# Tuning an antibody Fv against a Leptolinea C_GCAxxG_C_C family protein

The starting design was an antibody Fv that sat across a largely helical face of its target, a C_GCAxxG_C_C family protein from Leptolinea. All structures and binding outcomes here were computed, and none was measured experimentally.

Target: MNRVEKAIALHNSGFGCAQSVISVFCEELGVDPVIGQKMALGMGGGIGRSGEVCGALSGGVMVLGLKNGVSSMDGEANKTVKEKVYDLDQEFLKEFKERNGAIRCNDILGFDMNDPEARTVAKEKGIFSRVCNGCIQNSVEILEKMITR

Starting design: VH: EVQLQESGPSLVKPSQTLSLTCSVTGDLRLLLGWSWIRKFPGNKLEYMGYITASGSTYYHPSLKSRISITRDTSKNQHYLQLSSVTTEDTATYYCANRYLDYWGEGTLVTVSA VL: DIVLTQSPATLSVTPGDSVSLSCRASQSVVSSLHWYQQKSHESPRLLIKYASQLESGIPSRFSGSGSGTDFTLSINSVETEDFGMYFCQQDIPGRLTFGGGTKLEIK

This is the structural model for those sequences.
């Protein structure tokens, strides 16, 4: 299976959107996937089901940090790394927004994640698979392009 | 059960703005947002855009400069405006929910001098 | 944009025949591919969601298969009420598109 298929399989088996995205990059980045999954768990549901930043987006930001983020006691080197990672995050966010239409879960899904009735209807209609798997696909595809250059 | 019904003019002159209304009745919890779609002569479907329950919009890139989708939640209505129409905008216009499992009956709009 | 190419454009059959309609995506949509039927003077009706899930109330003679880029709608033993247009649709967020359609008509 390619990375997109693996990430979607993880999400379909119960992993959050952010966990699914970060997990398929962990081996290449030399990261224990269990640690990545623990770090990313709370980003699901747009940060703990608040409907804010999509977990597929925040998971991707974590991947970019894992690839490029090295901190030290040297303040100038830290500034240089931070500026580089922030530029990559902005590039990723712009492409993610262009593909998905928005960056917040509530805006991508079209309803309030904190509304239990809306969540129940969405679950019954299969909306989370329909929408969130697409966001995961978009994130992984963007990251694969950005990581290999 | 949900019912959607389009209303508006059947004839619009070139360069004018096409304005349509979608009225919704029944169990609104089932909708999760609203879409507009059109079918051209020749049976080609084009997704035009959507508006969410929170008011966020998406528009097809080819229409982005001419389209506006808005809503009035107190009237259970949402609206399509398409500016600067030409004869190529002649089509049957449908409203639907965000995820396209509920559709209106459609309304034919002809753009002609 | 993700282009959905449907083939054939027209399919002429006798009631009782079994048929397959093709939809090919220009890039992977995994399983976010849905099928609609539109009869003359009617609105589109959802038949199959997520490539293979039959919508409630749709006859079991309809089925869907495929993933990634290649998808098939199958009708086992076509009935007279099945003639009309069939569209595939994908809805990766922010990129929703329809296929060009297949007309199923009586031979």
């Amino acid at each position: 299976m390619n990375r997109v298929e693996k990430a979607i399989a993880l999400h379909n088996s119960g992993f959050g959107c952010a966990q699914s995205v970060i997990s398929v990059f962990c081996e290449e980045l030399g990261v224990d996937p269990v640690i990545g999954q623990k770090m990313a768990l709370g980003m699901g549901g747009g940060i703990g089901r608040s409907g804010e930043v999509c977990g597929a987006l925040s998971g991707g930001v974590m991947v970019l940090g894992l690839k490029n983020g090295v901190s030290s006691m040297d303040g100038e080197a830290n500034k240089t790394v931070k500026e580089k990672v922030y530029d990559l995050d902005q590039e990723f966010l712009k492409e993610f927004k262009e593909r998905n239409g928005a960056i917040r879960c509530n805006d991508i899904l079209g309803f309030d994640m904190n509304d239990p009735e809306a969540r129940t209807v969405a679950k019954e209609k299969g909306i989370f698979s329909r929408v969130c798997n697409g966001c995961i696909q978009n994130s992984v595809e963007i990251l694969e392009k950005m990581i290999t250059r | 059960e949900v019912q959607l019904q389009e209303s508006g003019p059947s004839l619009v002159k070139p360069s004018q703005t096409l304005s349509l209304t979608c009225s919704v009745t029944g169990d609104l919890r089932l909708l999760l947002g609203w879409s507009w779609i059109r079918k051209f002569p020749g049976n080609k479907l084009e997704y035009m855009g959507y508006i969410t329950a929170s008011g966020s919009t998406y528009y097809h890139p080819s229409l982005k400069s001419r389209i506006s989708i808005t809503r009035d939640t107190s009237k259970n209505q949402h609206y399509l405006q398409l500016s600067s129409v030409t004869t190529e905008d002649t089509a049957t216009y449908y409203c639907a929910n965000r995820y396209l499992d509920y559709w209106g009956e459609g309304t034919l709009v002809t753009v002609s001098a | 944009d993700i282009v959905l190419t449907q083939s054939p454009a027209t399919l002429s059959v006798t009631p009782g025949d079994s048929v397959s309609l093709s939809c090919r995506a220009s890039q992977s949509v995994v399983s976010s591919l849905h099928w609609y039927q539109q009869k003359s003077h009617e609105s589109p009706r959802l038949l199959i969601k997520y490539a293979s899930q039959l919508e409630s109330g749709i006859p079991s003679r309809f089925s869907g298969s495929g993933s990634g880029t290649d998808f098939t709608l199958s009708i086992n033993s076509v009935e007279t009420e099945d003639f009309g247009m069939y569209f595939c649709q994908q809805d990766i967020p922010g990129r929703l598109t329809f296929g060009g359609g297949t007309k199923l008509e009586i031979k």

Numbering runs sequentially along each chain and follows no antibody scheme. Heavy-chain Leu30 and Leu32, in CDR-H1, covered a hydrophobic patch formed by target Phe111, Val121 and Ala122, while heavy-chain Arg29 and Asp101 paired with target Glu117 and Lys125. Heavy-chain Tyr99 and light-chain His34, Tyr50 and Asp91 gathered around target Arg130. Light-chain Pro93, in CDR-L3, nestled among the target's helices, and CDR-L1 reached target Ile8 and Gln137.

1. Light-chain Val30 to Thr reduced predicted binding. The valine had rested against target Ile8, and threonine replaces one of its methyl groups with a hydroxyl. That may have weakened a hydrophobic contact in this setting, but the variant could not be placed reliably, and the starting sequence remained the working design.

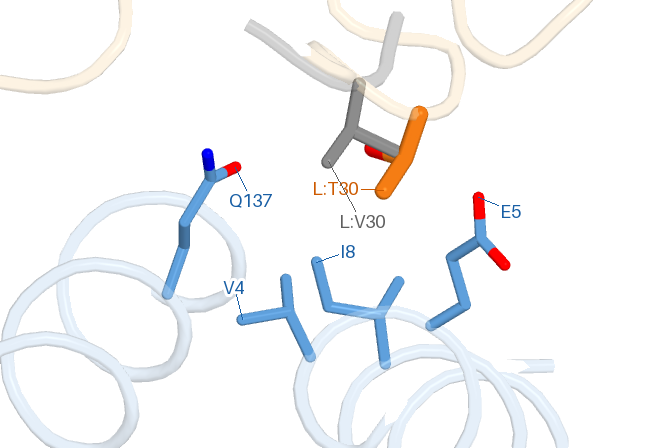
Light-chain Val30 to Thr near target Ile8 and Gln137, with the old side chain gray, the new one orange and target residues blue. Dashes in these pictures mark polar contacts in a single prediction; the text goes by what most predictions agree on, which may be fewer bonds.

2. Heavy-chain Tyr99 to Ser and Tyr102 to Leu came with light-chain Tyr50 to Gln and Arg95 to Val, and computed binding went down sharply. Heavy-chain Tyr99 had lain against target Ile127, Arg130 and Val131 and hydrogen-bonded to the Leu109 backbone, while light-chain Tyr50 had covered target Gly126 and Arg130. Heavy-chain Tyr102 only grazed the target, and light-chain Arg95 sat near the like charge of target Arg99. No dependable pose emerged, so losing the aromatic rings around Arg130 is just the likeliest explanation.

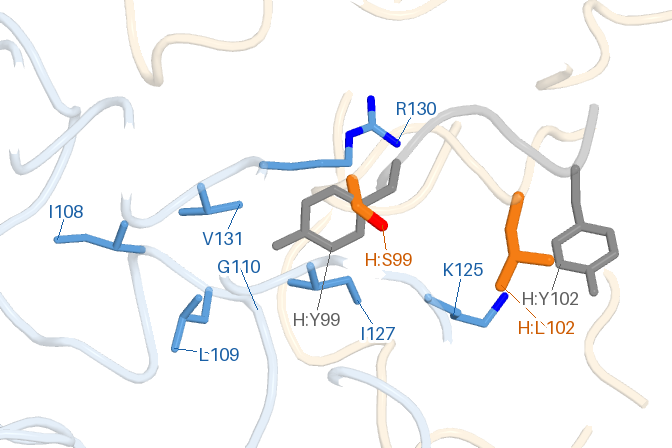
Heavy-chain Tyr99 to Ser and Tyr102 to Leu, with target Leu109, Lys125, Ile127 and Arg130.

3. Light-chain Pro93 to Ile was predicted to be strongly deleterious. The proline had fitted among target Asn100, Ile108, Val131 and Gly134. The variant's placement was uncertain, but a branched side chain may not have suited that recess with the rest of the loop as it stood.

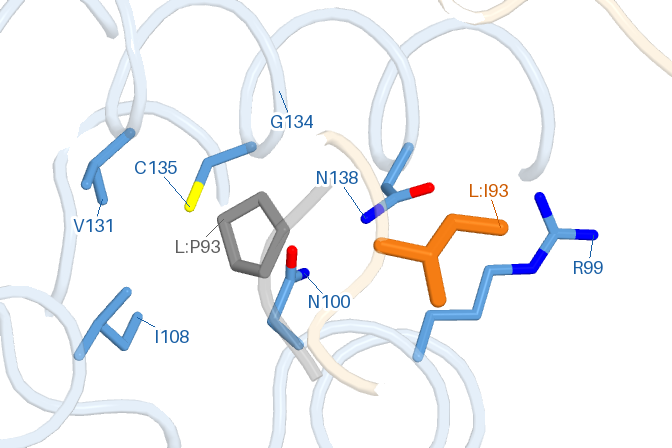
Light-chain Pro93 to Ile, overlaid on the earlier pose, with target Asn100, Ile108, Val131 and Gly134.

4. With light-chain Lys49 to Arg, predicted affinity decreased. This framework lysine had only brushed target Lys125, and arginine kept its charge. With no trustworthy model of the new complex, the contacts did not explain the loss.

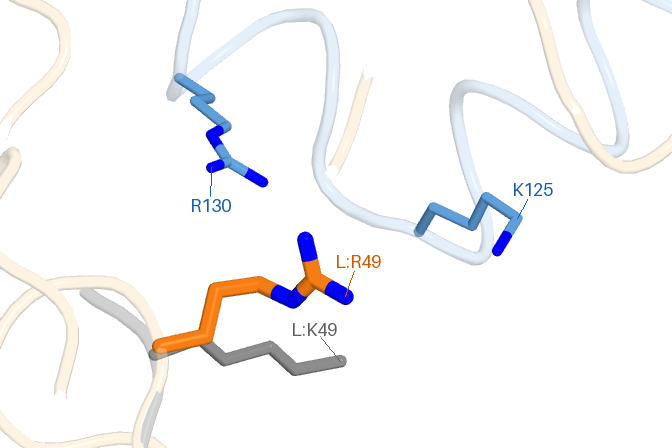
Light-chain Lys49 to Arg, overlaid on the earlier pose, with target Lys125 and Arg130.

5. Heavy-chain Arg29 to Asn greatly reduced predicted binding. The arginine had formed a salt bridge with target Glu117, which a short, neutral amide cannot reproduce. The variant found no convincing pose, but this lone substitution suggested that the charge pair was an important anchor.

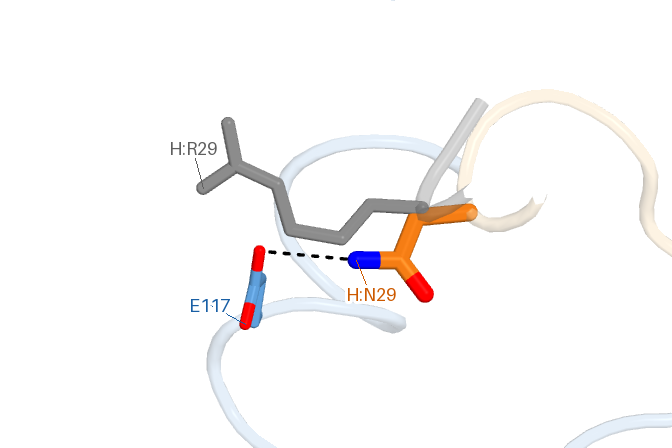
Heavy-chain Arg29 to Asn beside target Glu117.

6. Heavy-chain Leu32 to Phe, Thr52 to Ser and Ala53 to Asp, with light-chain Ser32 to Asn, were predicted to be beneficial and entered the working design. The phenylalanine kept leucine's contacts with target Phe111, Val121 and Ala122 and extended to Ile127. Heavy-chain Ser52 still touched target Gly110, with which Asp53 now made a backbone-to-backbone hydrogen bond. Light-chain Asn32 bonded to the backbone of target Arg130, a residue the serine had scarcely reached, and light-chain Tyr50 gained a hydrogen bond to target Asn133. Fuller packing and the added bonds may both have helped.

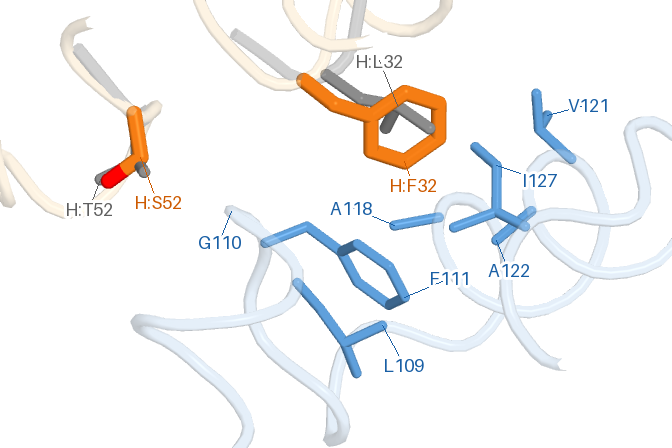
Heavy-chain Leu32 to Phe and Thr52 to Ser, with target Gly110, Phe111, Val121 and Ile127.

7. Heavy-chain Leu30 to Asp and Asp101 to Gln, plus light-chain Val30 to Ser and Asn32 to Trp, sent computed binding far down. The leucine and valine had made hydrophobic contacts with target Val121 and Ile8, the aspartate had paired with target Lys125, and the asparagine had bonded to the target backbone. Added polarity, a lost salt bridge or the bulky indole could each have hurt, and there was no reliable structure to distinguish them.

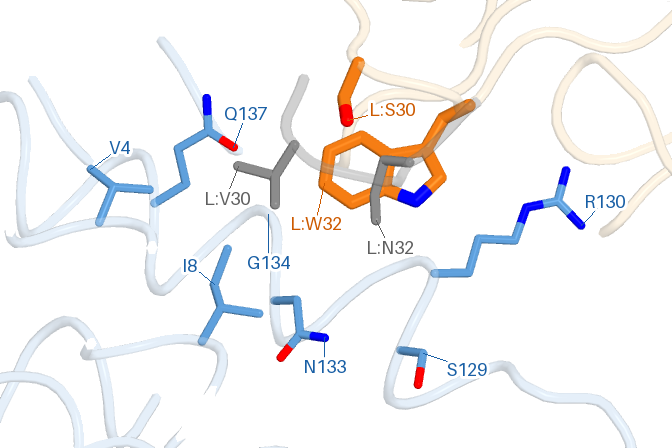
Light-chain Asn32 to Trp and Val30 to Ser, with target Ile8, Arg130, Asn133 and Gln137.

8. After heavy-chain Leu30 to Phe and Phe32 to Leu, with light-chain Pro93 to Lys, predicted affinity decreased steeply. The heavy-chain exchange moved the ring away from the position that reached target Ile127, and the lysine put a long, charged side chain where proline had met target Val131 and Cys135. Either might have spoiled the fit, though the complex was too uncertain to tell.

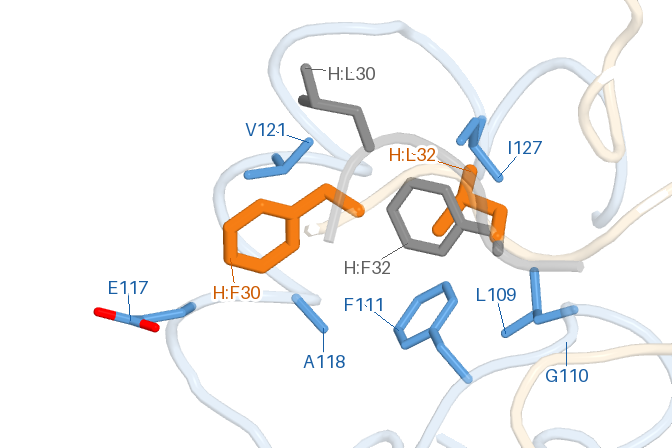
Heavy-chain Phe32 to Leu and Leu30 to Phe, overlaid on the earlier pose, with target Phe111, Val121 and Ile127.

9. Light-chain Val30 to Thr, Pro93 to Ile and Gly94 to Ala greatly improved predicted binding and were carried forward. Thr30 kept the contact with target Ile8, while CDR-L3 rearranged its contacts. Ile93 left the proline's recess to lie against target Arg99, and Ala94 touched target Asn100 and made a backbone-to-backbone hydrogen bond with Arg99, both of which the glycine had merely skimmed. The backbone of light-chain Ile92 bonded to target Asn138, and light-chain Arg95 no longer sat close to target Arg99. The threonine and isoleucine had each been unfavorable alone in the starting design, so their value apparently depended on context, perhaps Ala94 or the substitutions of trial 6.

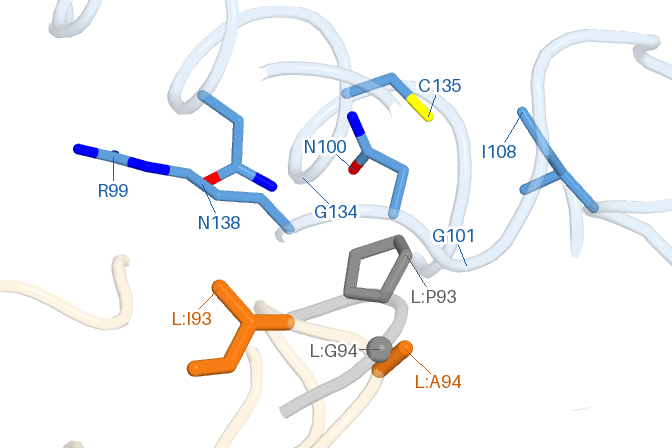
Light-chain Pro93 to Ile and Gly94 to Ala, with target Arg99, Asn100 and Asn138.

10. Heavy-chain Phe32 to Val and Asp53 to His, with light-chain Ile92 to Gln and Ile93 to Gln, were predicted to be highly deleterious. No pose could be assigned with confidence. Valine was probably too short to span the target patch from Phe111 to Ile127, and the glutamines replaced nonpolar packing against target Gly134, Gln137 and Arg99. Heavy-chain Asp53 had only a marginal contact with target Gly110 at this stage.

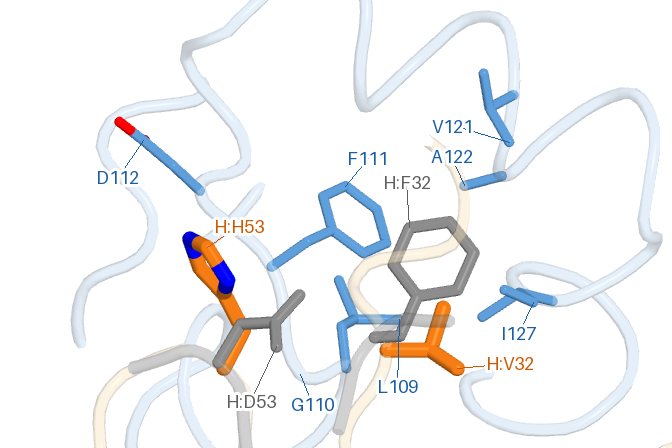
Heavy-chain Phe32 to Val and Asp53 to His, with target Gly110, Phe111, Val121 and Ile127.

11. Light-chain Ile92 to Val increased predicted affinity and was kept. The shorter side chain gave up target Gly134 but stayed against Gln137, and its backbone still bonded to Asn138. Elsewhere, heavy-chain Phe32 picked up target Ala118 and light-chain Thr30 picked up target Gln137, suggesting that the trimming let the Fv settle more snugly.

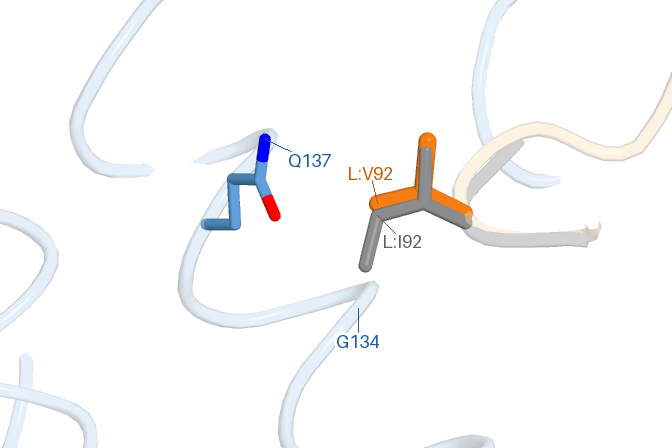
Light-chain Ile92 to Val beside target Gly134 and Gln137.

12. With light-chain Val92 to Ile and Ile93 to Pro, computed binding went down markedly. The proline returned to target Asn100, Val131 and Gly134 and took over the backbone bond to Asn138, abandoning Arg99. Light-chain Tyr50 traded its bond to target Asn133 for one to the Gly126 backbone, and heavy-chain Phe32 lost target Ala118. A new salt bridge between light-chain Arg95 and target Glu98 did not compensate. In this background, the loop seemed better placed along Arg99.

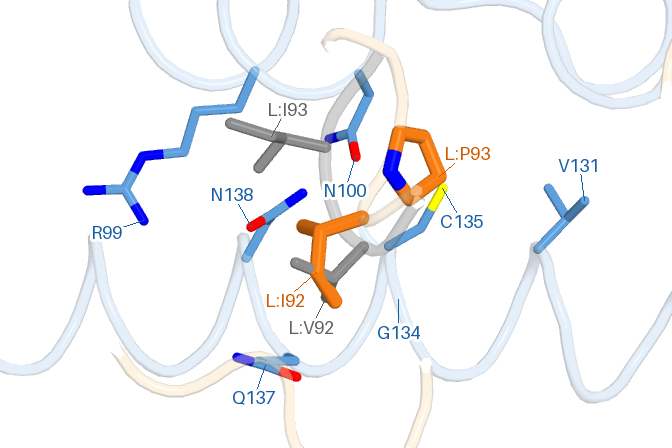
Light-chain Ile93 to Pro and Val92 to Ile, with target Arg99, Asn100, Gln137 and Asn138.

13. Heavy-chain Leu28 to Ser and light-chain Ser31 to Lys improved predicted binding, and both joined the working design. Neither position made a persistent contact with the target before or after, so the contacts did not account for the gain.

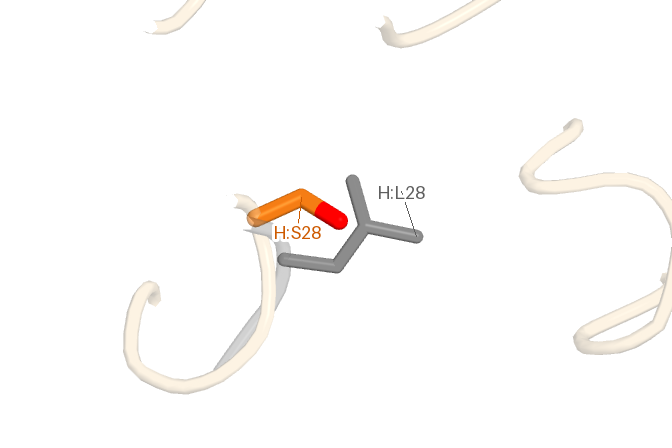
Heavy-chain Leu28 to Ser, with no target residue near enough to draw.

14. Heavy-chain Phe32 to Leu with light-chain Val92 to Ile decreased predicted affinity. The leucine held most of the hydrophobic patch but fell short of target Ile127, and the isoleucine again touched target Gly134. Other heavy-chain contacts shifted, including a new bond from heavy-chain Tyr50 to the backbone of target Asp107. Trial 11 had already favored valine over isoleucine, so the loss could not be pinned on the missing ring.

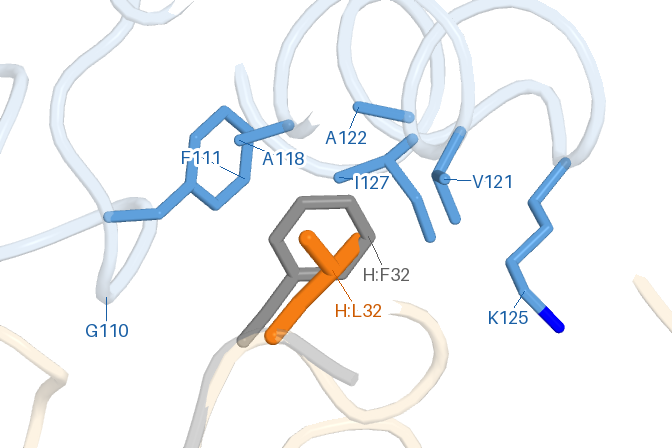
Heavy-chain Phe32 to Leu, with target Phe111, Ala118, Val121, Ala122 and Ile127.

15. Light-chain Thr30 to Tyr left predicted binding essentially unchanged, and the threonine stayed. Tyrosine retained the contact with target Ile8 but lost threonine's packing and hydrogen bond with target Gln137. Those interactions may have been dispensable, or the larger ring may have offset them.

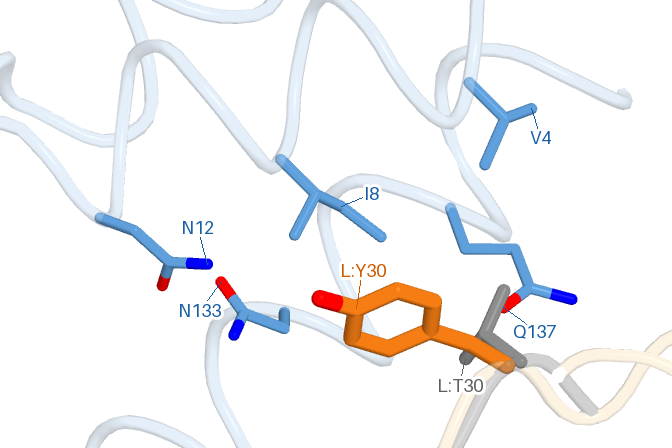
Light-chain Thr30 to Tyr, with target Ile8, Asn12 and Gln137.

The best design overall came from trial 13, with a confidently modelled interface and predicted binding far above that of the start. It carried heavy-chain Ser28, Phe32, Ser52 and Asp53, and light-chain Thr30, Lys31, Asn32, Val92, Ile93 and Ala94.

Final design: VH: EVQLQESGPSLVKPSQTLSLTCSVTGDSRLLFGWSWIRKFPGNKLEYMGYISDSGSTYYHPSLKSRISITRDTSKNQHYLQLSSVTTEDTATYYCANRYLDYWGEGTLVTVSA VL: DIVLTQSPATLSVTPGDSVSLSCRASQSVTKNLHWYQQKSHESPRLLIKYASQLESGIPSRFSGSGSGTDFTLSINSVETEDFGMYFCQQDVIARLTFGGGTKLEIK

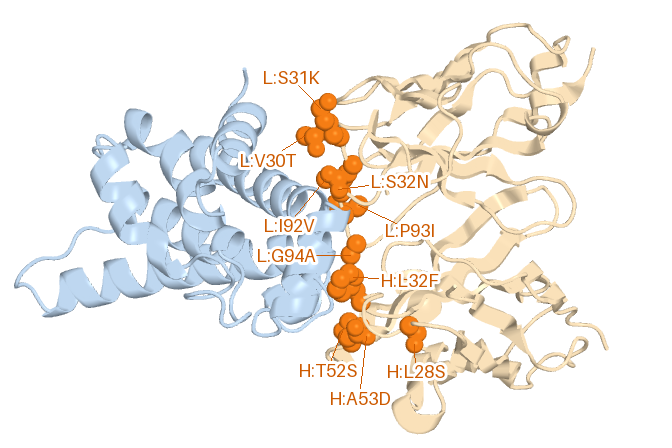
The final complex, with the target pale blue, the binder pale orange and side chains that differ from the start as orange spheres.

For this target, the predictions favored a heavy chain with hydrophobic Leu30 and Phe32 over the target patch around Phe111, Val121 and Ile127, flanked by positive Arg29 facing target Glu117 and negative Asp101 facing target Lys125. They favored keeping target Arg130 enclosed by aromatic and polar partners: heavy-chain Tyr99 and light-chain Asn32, His34, Tyr50 and Asp91. Of all these, only Arg29 was tested alone. In light-chain CDR-L3, the preferred set was nonpolar Val92, Ile93 and Ala94, with the backbone bonding to target Asn138 and Arg99, while light-chain position 30 ultimately accepted threonine or tyrosine against target Ile8.

The predictions argued against removing the flanking charges, shrinking the central aromatics or putting strongly polar residues at the packing positions. They also suggested keeping the CDR-L3 residues together as a set, since light-chain Ile93 was favorable only in the company of other substitutions.